# Reading a nanobody interface on a yeast glutaredoxin

The target is a glutaredoxin domain-containing protein from the yeast family Saccharomycetaceae, and the sequence shown may be one domain of it.

Target sequence: MVSQETINRVKEMINEKEIFIASKTYCPYCFSTIKTLFEELKVPKSKALVLQLNEMDDGADIQEALFEINGQKTVPNIYINGKHIGGNSQLQDLKESGELDDLLEPIME

The binder is a nanobody (VHH) of 117 residues.

Starting sequence: QWQLVESGGGLVQAGGSLRLSCTASGFTDDIDYMGWYRQTAGNEREWVAFIDYDGFAIYADSVKGRFTISRDNAKNTVYLQMNSLKPEDTAVYYCAADGFSENKLSWGQGTPVTVSS

The two are predicted to dock like this:
């Protein structure tokens, strides 16, 4: 059972920067998300907080807190401007529809 | 906890095909995604292809268009169809899986694939 203190801290992290990604260093779906945002679409890395949960002592607690906040157990767990996007497949869907470019436009400035 | 068992490796000539399979057994409800890494001597393992529970597949650039991953959820089995094989594909191929409660990959024992020119 994750603590309310952890949930509150994760809510703060979600809003710290324009983009929040909970990730794992070995997860190929996380690689795809990171490549799409930072290599293909050229989002400045300074606009994102990326947590590598498998390298953090409290990574499992953070992942459980995200589940409590938004219902998603999996990584990547993605927020753009405080809005929960979902995982890699949801991000790729937004890219293909053109909506991702619209969401990112103010961040690129 | 779960166990991963691979099969299908072997020796094949360049341009040929192989089909790898990996079956998970045990407490498989916790598995998020399954797929394949490969490793050449003296190098770190590199990811090849993965498929999640919903069937969304991803591929490394080096294999895209040549390899196809698929999943049979009823059998807890993933398959890697490897076509147009190149000598550079020679490696030990490891089935790998991650679970919701784990912060490390689980690995099979590996199945060697050798592609001769």
């Amino acid at each position: 059972m994750v603590s309310q203190e952890t949930i509150n801290r994760v809510k703060e992290m979600i809003n710290e920067k324009e983009i929040f990604i909970a990730s794992k260093t070995y997860c190929p779906y996380c690689f795809s998300t990171i490549k799409t945002l930072f290599e293909e679409l050229k989002v400045p890395k300074s606009k994102a907080l990326v947590l590598q949960l498998n390298e953090m002592d409290d990574g499992a607690d953070i992942q459980e807190a995200l589940f409590e906040i938004n219902g998603q157990k999996t990584v990547p767990n993605i927020y753009i401007n405080g809005k929960h996007i979902g995982g890699n497949s949801q991000l790729q869907d937004l890219k293909e529809s053109g909506e991702l470019d619209d969401l990112l436009e103010p961040i690129m400035e | 906890q779960w166990q991963l068992v691979e099969s299908g490796g072997g020796l094949v000539q360049a341009g040929g095909s192989l089909r790898l399979s990996c079956t998970a057994s045990g407490f498989t409800d916790d598995i998020d995604y399954m797929g394949w890494y490969r490793q050449t001597a003296g190098n770190e393992r590199e990811w090849v292809a993965f498929i999640d529970y919903d069937g969304f597949a991803i591929y490394a650039d080096s294999v895209k268009g040549r390899f196809t991953i698929s999943r049979d959820n009823a059998k807890n089995t993933v398959y890697l169809q490897m076509n147009s094989l190149k000598p550079e594909d020679t490696a030990v191929y490891y089935c790998a899986a991650d679970g919701f409660s784990e912060n490390k990959l689980s690995w099979g024992q590996g199945t060697p694939v050798t592609v001769s020119s």

Numbering is sequential along each chain, rather than by an antibody scheme. The site centers on the target's loop residues Lys24, Tyr26 and Cys27 and the adjoining helix, which carries Pro28, Tyr29 and Phe31. Around them lie a loop containing Lys73, Thr74 and Val75, and helical surface that includes Asn54, Ala60, Gln63, Glu64, Phe67 and Ser89.

All structures and outcomes here come from computational predictions of the interface, and none is measured. Each candidate is compared with the parent sequence, the best design up to that point.

## 1. Leu105 to His

Mutating Leu105 to His in the binder's CDR3 is predicted to impair binding. Leucine rests against the target's Tyr26, while the histidine variant cannot be placed on the target with confidence. A nonpolar, aliphatic side chain may suit that aromatic surface better than a polar ring. The parent sequence stays.

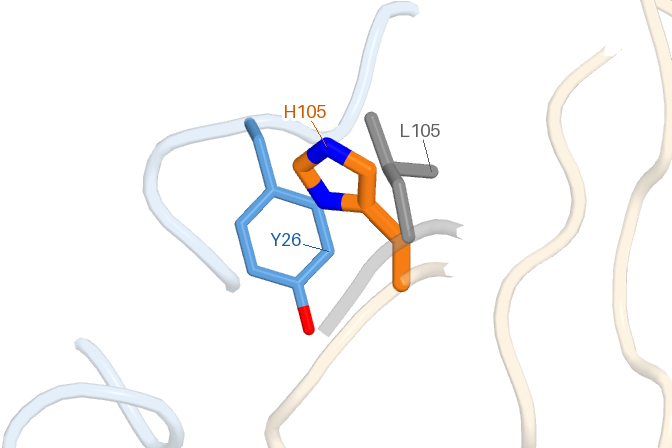
Leu105 to His beside the target's Tyr26, with the old side chain in gray, the new one in orange and the target in blue. Dashes in these pictures mark polar contacts in a single prediction; a bond that most other predictions lack is treated as absent in the text.

## 2. Glu102 to Arg

With Glu102 changed to Arg in CDR3, computed binding stays about level. The backbone hydrogen bond to the target's Lys24 survives, and another forms to Tyr26. Backbone bonding can be fairly indifferent to the side chain, which may explain why even a charge reversal is tolerated. The mutation is not carried forward.

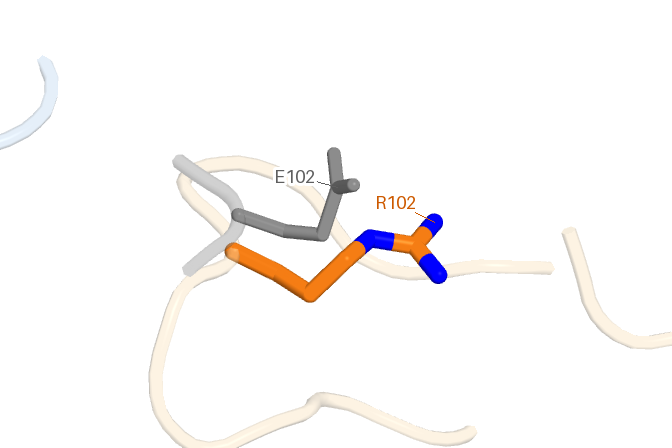
Glu102 to Arg, with no target residue near enough to be drawn.

## 3. Ile58 to Asp and Phe100 to Met

A candidate combining Ile58 to Asp in CDR2 with Phe100 to Met in CDR3 is far less likely to bind, by the model. In the parent sequence, Ile58 covers the target's Pro28 and Tyr29, and Phe100 lies against its Lys73 and Thr74. No reliable complex emerges for the variant. Burying a carboxylate against proline and tyrosine rings is probably costly, but either mutation could contribute. Both are dropped.

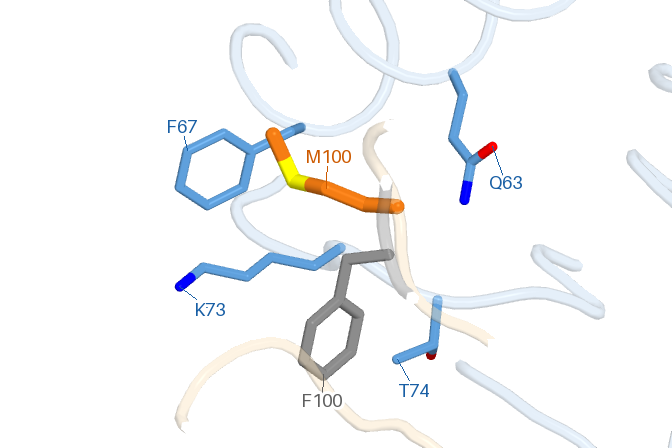
Phe100 to Met, with the target's Gln63, Phe67, Lys73 and Thr74.

## 4. Ile58 to Gln

On its own, Ile58 to Gln is predicted to be very harmful. Isoleucine's contact with the target's Pro28 and Tyr29 gives way to an uncertain binding arrangement. Glutamine is polar but uncharged, so a loss here does not require a charge. The likely need is for hydrophobic surface, and Ile58 stays.

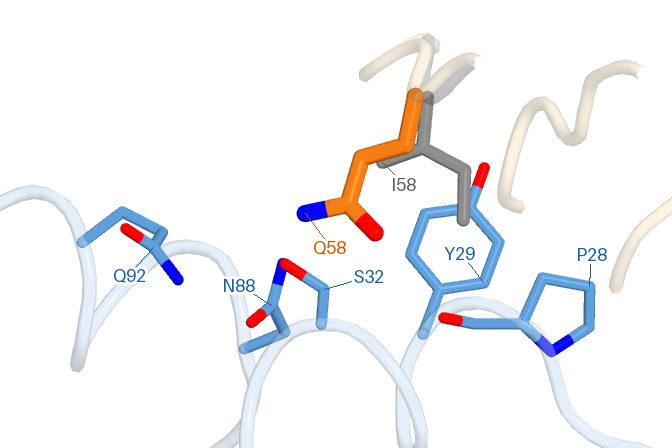
Ile58 to Gln, laid onto the parent's pose, with the target's Pro28, Tyr29, Ser32, Asn88 and Gln92.

## 5. Met34 to Ser and Lys104 to Arg

Met34 to Ser in CDR1 and Lys104 to Arg in CDR3 are together predicted to be harmless, though no help. Position 34 has no lasting contact with the target as either residue. Arg104 keeps both lysine's positive charge and its backbone hydrogen bond to the target's Tyr26, so little changes at the interface. Neither mutation is kept.

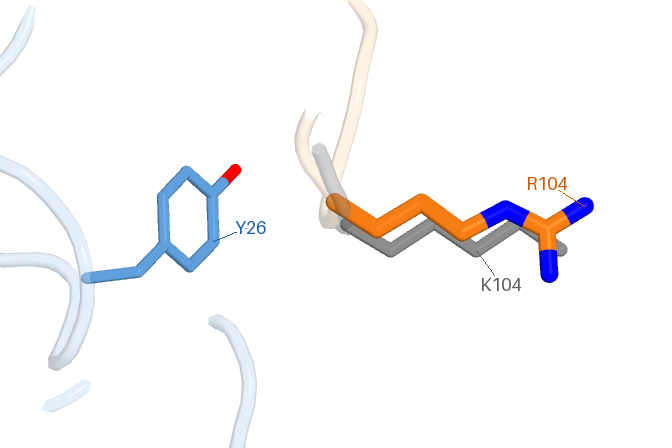
Lys104 to Arg next to the target's Tyr26.

## 6. Asp98 to Phe

Computed binding goes down when Asp98 in CDR3 becomes Phe. Aspartate forms a salt bridge with the target's Lys24, and it both touches and hydrogen bonds to Tyr26. Phenylalanine is bulkier and can supply neither polar interaction. That is a plausible cause, although the variant's placement is too uncertain to show it. Asp98 is retained.

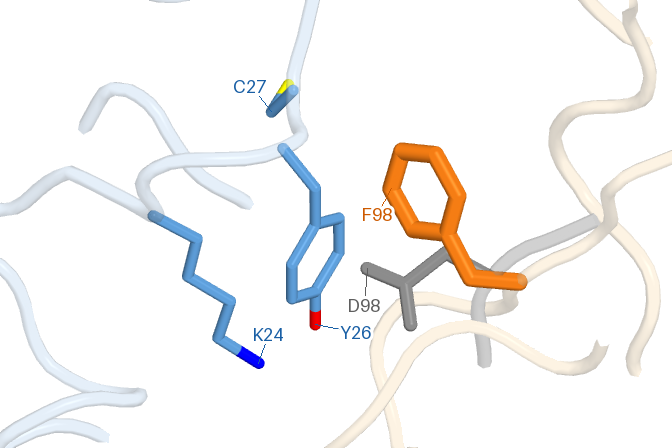
Asp98 to Phe among the target's Lys24, Tyr26 and Cys27.

## 7. Tyr33 to Asn and Phe56 to Tyr

Pairing Tyr33 to Asn in CDR1 with Phe56 to Tyr in CDR2 leaves predicted binding about the same. Tyr33 spans the target's Cys27, Pro28 and Tyr29, whereas the smaller asparagine reaches only Tyr29. Tyr56 behaves like phenylalanine, touching the target's Tyr29 and Ser89 and keeping the backbone hydrogen bond to Tyr29.

Elsewhere, the binder's Glu102 gains a backbone hydrogen bond to the target's Tyr26, and Asp98 loses its salt bridge to Lys24. Gains and losses may offset each other. The parent sequence is unchanged.

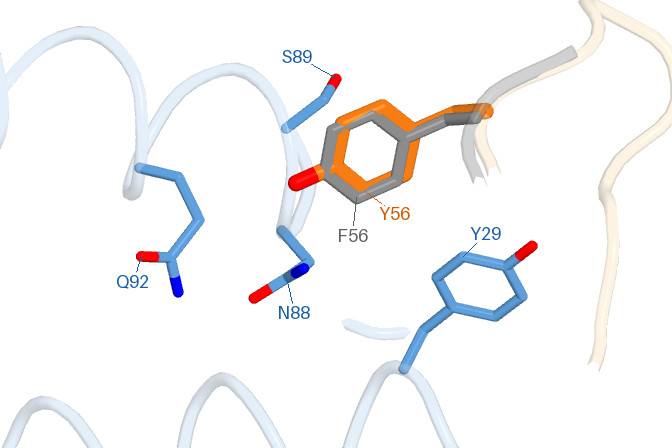
Phe56 to Tyr, with the target's Tyr29, Asn88, Ser89 and Gln92.

## 8. Tyr33 to Arg and Asp52 to Ile

Changing Tyr33 to Arg along with Asp52 to Ile in CDR2 is predicted to impair binding. Both original residues lie against the target's Tyr29, and Asp52 also shares a backbone hydrogen bond with it. The model settles on no trustworthy pose for this candidate. A new charge at 33 or a branched hydrophobe at 52 could disturb the fit around that ring, but the effects cannot be separated. Neither is adopted.

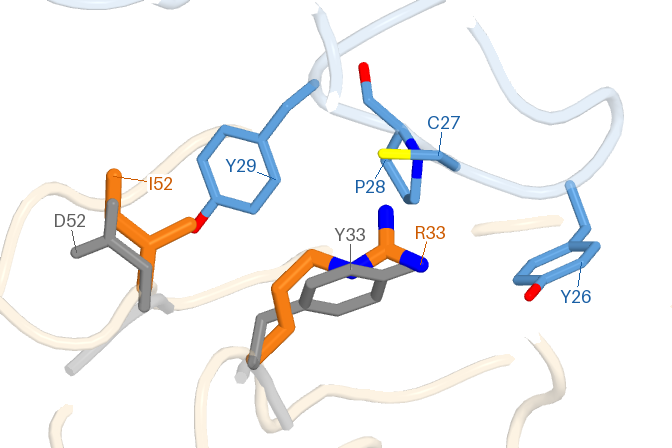
Tyr33 to Arg and Asp52 to Ile, laid onto the parent's pose, with the target's Tyr26, Cys27, Pro28 and Tyr29.

## 9. Asp32 to Glu and Lys104 to Arg

With Asp32 to Glu in CDR1 and Lys104 to Arg, the nanobody is about as likely to bind, by the model. Glu32 still touches the target's Thr74, and Arg104 holds the backbone hydrogen bond to Tyr26. Both mutations conserve charge, which may be why they are tolerated. The binder's Asp98 loses its salt bridge to Lys24 without an evident net cost. The parent sequence stands.

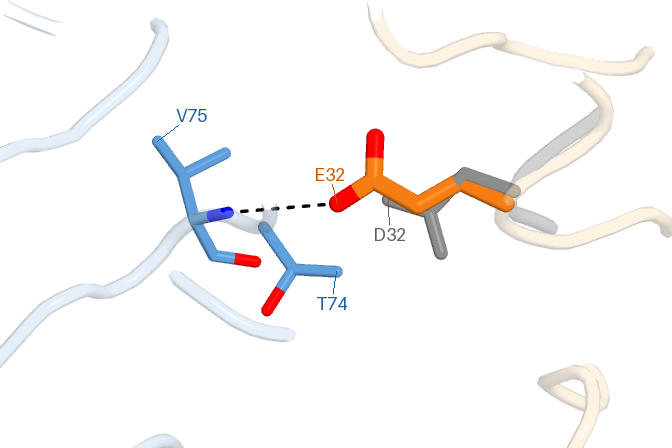
Asp32 to Glu beside the target's Thr74 and Val75.

## 10. Phe56 to His

Phe56 to His is predicted to improve binding greatly. Histidine keeps the backbone hydrogen bond to the target's Tyr29 and the contact with Ser89, but no longer presses against Tyr29. In CDR3, Glu102 gains a backbone hydrogen bond to the target's Tyr26, while Asp98 loses its salt bridge to Lys24.

Those same CDR3 shifts bring no net benefit in candidate 7, so the contacts do not readily explain the gain. A smaller, polar ring may simply fit better beside the target's serine. This candidate becomes the parent sequence.

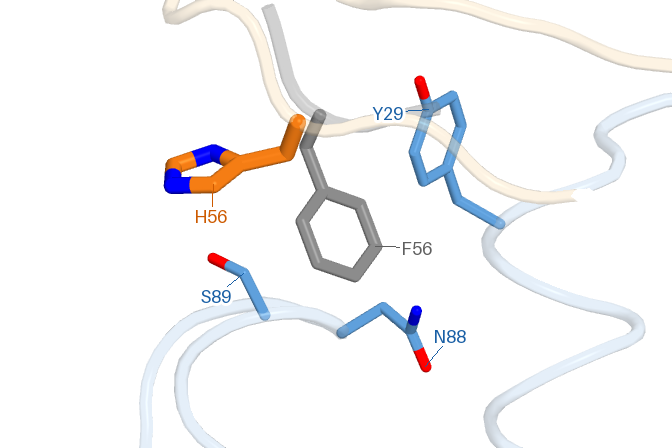
Phe56 to His, with the target's Tyr29, Asn88 and Ser89.

## 11. Tyr33 to Phe and Asp52 to Val

Tyr33 to Phe together with Asp52 to Val sends computed binding sharply down. Phe33 still meets the target's Cys27 and Tyr29 but trades Pro28 for Tyr26. Val52 preserves aspartate's contacts with Tyr29. The binder's Asp98 regains its salt bridge to Lys24, and Glu102 loses its backbone bond to Tyr26.

These modest changes do not account for so large a drop. Both mutations remove polar groups near the target's Tyr29, which may matter, but neither is tested alone. Both are discarded.

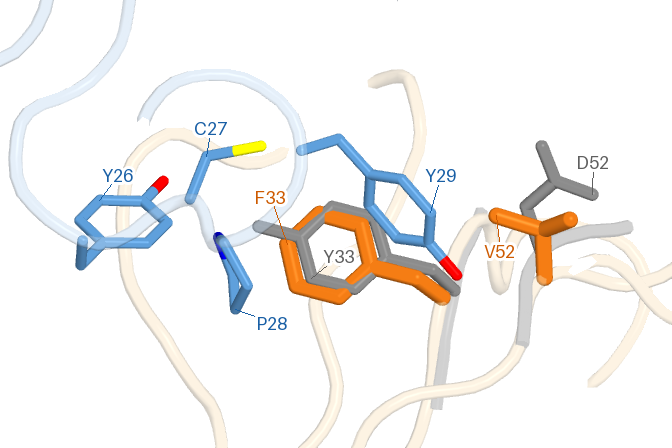
Tyr33 to Phe and Asp52 to Val facing the target's Tyr26, Cys27, Pro28 and Tyr29.

## 12. His56 to Phe and Lys104 to Ser

Returning His56 to Phe while changing Lys104 to Ser is predicted to be harmful. Phe56 touches the target's Tyr29 and Gln92 as well as Ser89, and both mutated positions keep their backbone hydrogen bonds. Candidate 10 points to the loss of histidine as the likelier cause, though serine may contribute. A broader contact surface does not guarantee a better prediction. The parent sequence keeps His56 and Lys104.

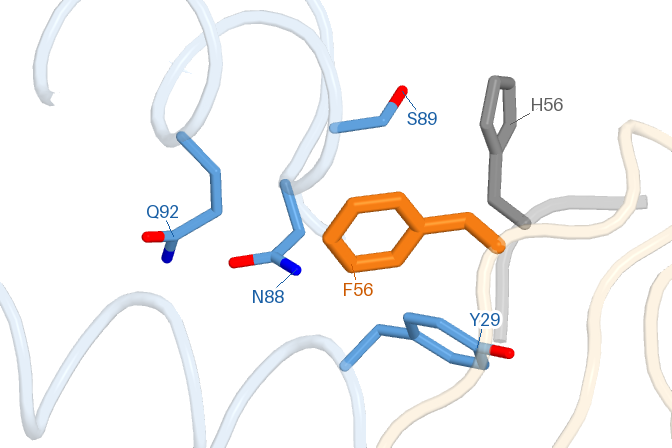
His56 to Phe, with the target's Tyr29, Asn88, Ser89 and Gln92.

## 13. Lys104 to Trp and Leu105 to Tyr

Lys104 to Trp plus Leu105 to Tyr makes the nanobody much less likely to bind, by the model. Trp104 leans on the target's Tyr26 but gives up the backbone hydrogen bond, and Tyr105 only grazes the residue that leucine sat against. Nearby, the binder's Glu102 loses its backbone bonds to Lys24 and Tyr26, and its Asn103 leaves the target's Asn54. Adjacent bulky rings appear to displace this stretch of CDR3. Neither is carried forward.

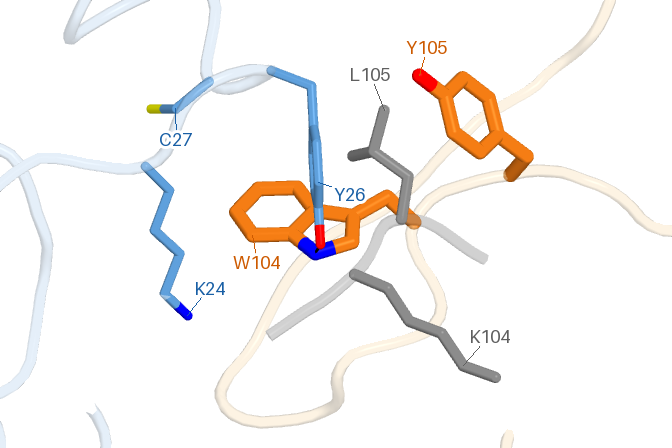
Lys104 to Trp and Leu105 to Tyr, with the parent binder laid onto the new pose beside the target's Lys24, Tyr26 and Cys27.

## 14. Tyr33 to Gly

Reducing Tyr33 to Gly is predicted to impair binding severely. Without a side chain, this position no longer holds contact with the target's Cys27, Pro28 or Tyr29. The binder's Phe50 also stops resting on Tyr29, and His56 comes away from Ser89. Tyrosine therefore seems to support neighboring contacts as well as its own. Asparagine, in candidate 7, still reaches Tyr29 and may preserve enough of that support. Tyr33 stays.

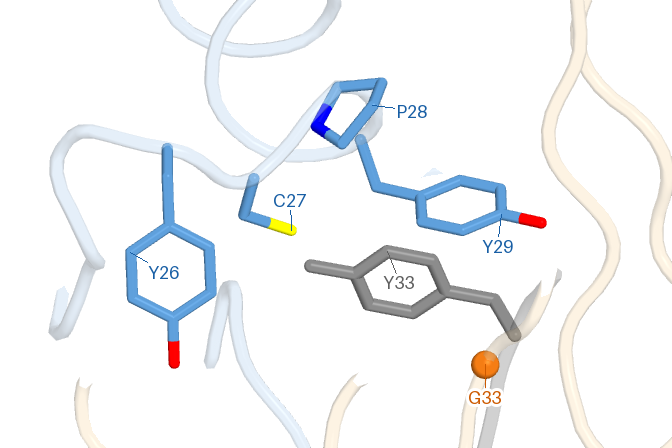
Tyr33 to Gly opposite the target's Tyr26, Cys27, Pro28 and Tyr29.

## 15. Ala57 to Thr and Ser101 to Leu

With Ala57 to Thr in CDR2 and Ser101 to Leu in CDR3, computed binding goes up substantially. Position 57 only brushes the target's Tyr29, before and after. Ser101 has no consistent partner, but Leu101 lies against the target's Ala60, Gln63 and Glu64 and makes a backbone hydrogen bond with Gln63. Leucine can cover both an alanine methyl group and the nonpolar stems of glutamine and glutamate.

In CDR1, Asp30 gains a salt bridge to the target's Lys73, and Asp32 gains contact with Thr74 and a hydrogen bond to the Val75 backbone. In exchange, the binder's Asp61 loses its salt bridge to Lys35, Phe100 leaves Thr74, and Glu102 loses its backbone bond to Tyr26. The new contacts suggest a role for leucine, but neither mutation is isolated, so the credit belongs to the pair. Both enter the parent sequence.

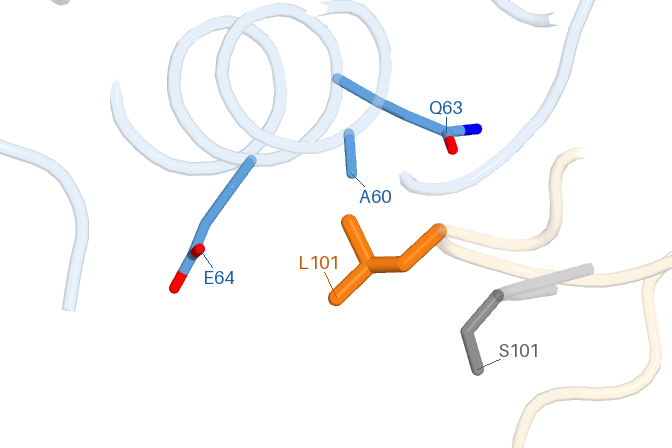
Ser101 to Leu, with the target's Ala60, Gln63 and Glu64.

## 16. Asp52 to Trp

Asp52 to Trp is predicted to be very harmful. Aspartate sits against the target's Tyr29 and shares a backbone hydrogen bond with it, whereas the tryptophan variant yields no dependable complex. The large indole may overcrowd a spot already surrounded by binder residues, and losing the carboxylate may also matter. Asp52 is kept.

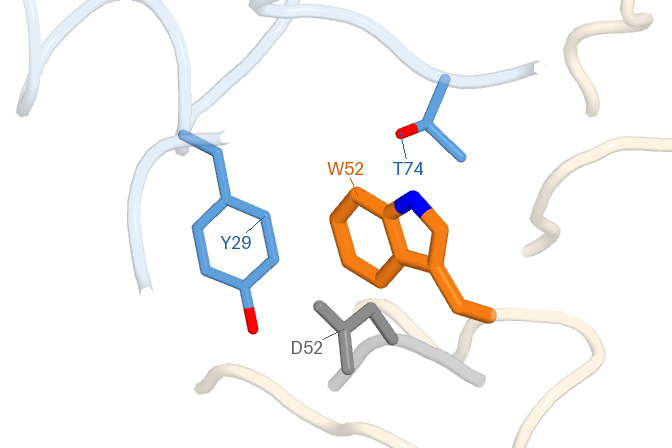
Asp52 to Trp near the target's Tyr29 and Thr74.

## 17. Asp52 to Glu and Lys104 to Gln

Asp52 to Glu combined with Lys104 to Gln has little effect on computed binding. Glu52 reproduces aspartate's contacts with the target's Tyr29, and Gln104 maintains the backbone bond to Tyr26. Glutamate is the only replacement tried at 52 that comes without a predicted loss, which suggests a preference for an acidic residue. The parent sequence is retained.

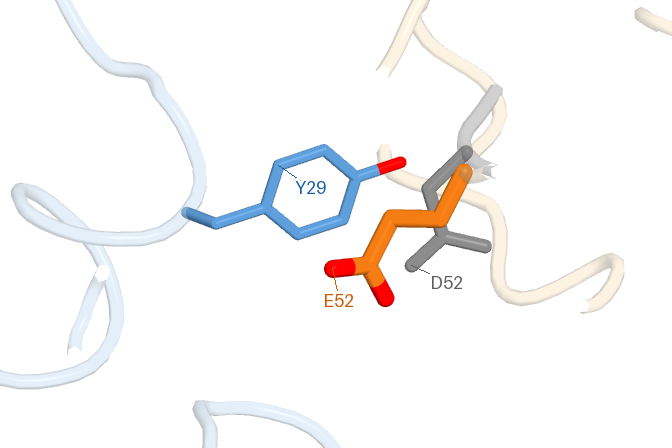
Asp52 to Glu beside the target's Tyr29.

## What this target wants from a binder

The best design is candidate 15, which carries Phe56 to His, Ala57 to Thr and Ser101 to Leu. Its predicted binding is far better than that of the starting sequence, and its interface is modelled with confidence.

Final sequence: QWQLVESGGGLVQAGGSLRLSCTASGFTDDIDYMGWYRQTAGNEREWVAFIDYDGHTIYADSVKGRFTISRDNAKNTVYLQMNSLKPEDTAVYYCAADGFLENKLSWGQGTPVTVSS

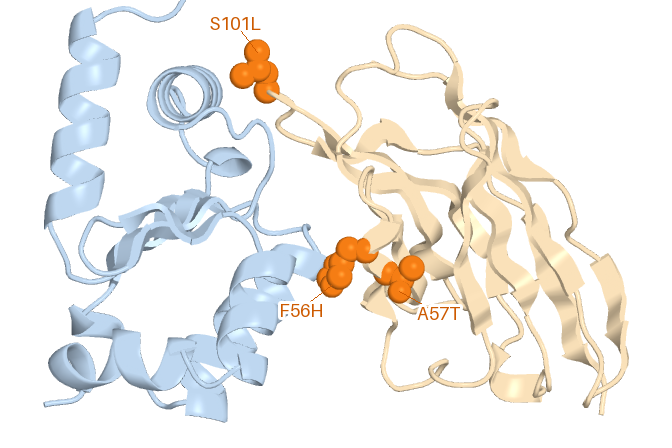
The whole final complex, with the target in pale blue, the binder in pale orange and the side chains that differ from the start as orange spheres.

The predictions favor aromatic and hydrophobic cover around the target's Pro28 and Tyr29, supplied by the binder's Tyr33, Trp47, Phe50 and Ile58. Beside this patch they prefer polar residues, namely an acidic side chain at 52 and histidine at 56.

Along the target's Lys24 and Tyr26, they favor Asp98, whose salt bridge is present in the final complex, and Leu105. Binder positions 102 and 104 work through backbone hydrogen bonds and accept other long, polar side chains. The favored design, with Thr57 and Leu101 together, also sets Phe100 and Leu101 against the target helix around Gln63, while the acidic Asp30 and Asp32 engage the loop from Lys73 to Val75.

The predictions argue against a polar residue at binder position 58, glycine at 33, tryptophan at 52, phenylalanine at 98 and histidine at 105. They also disfavor bulky aromatics at 104 and 105 together, and a branched hydrophobe at 52 paired with arginine or phenylalanine at 33.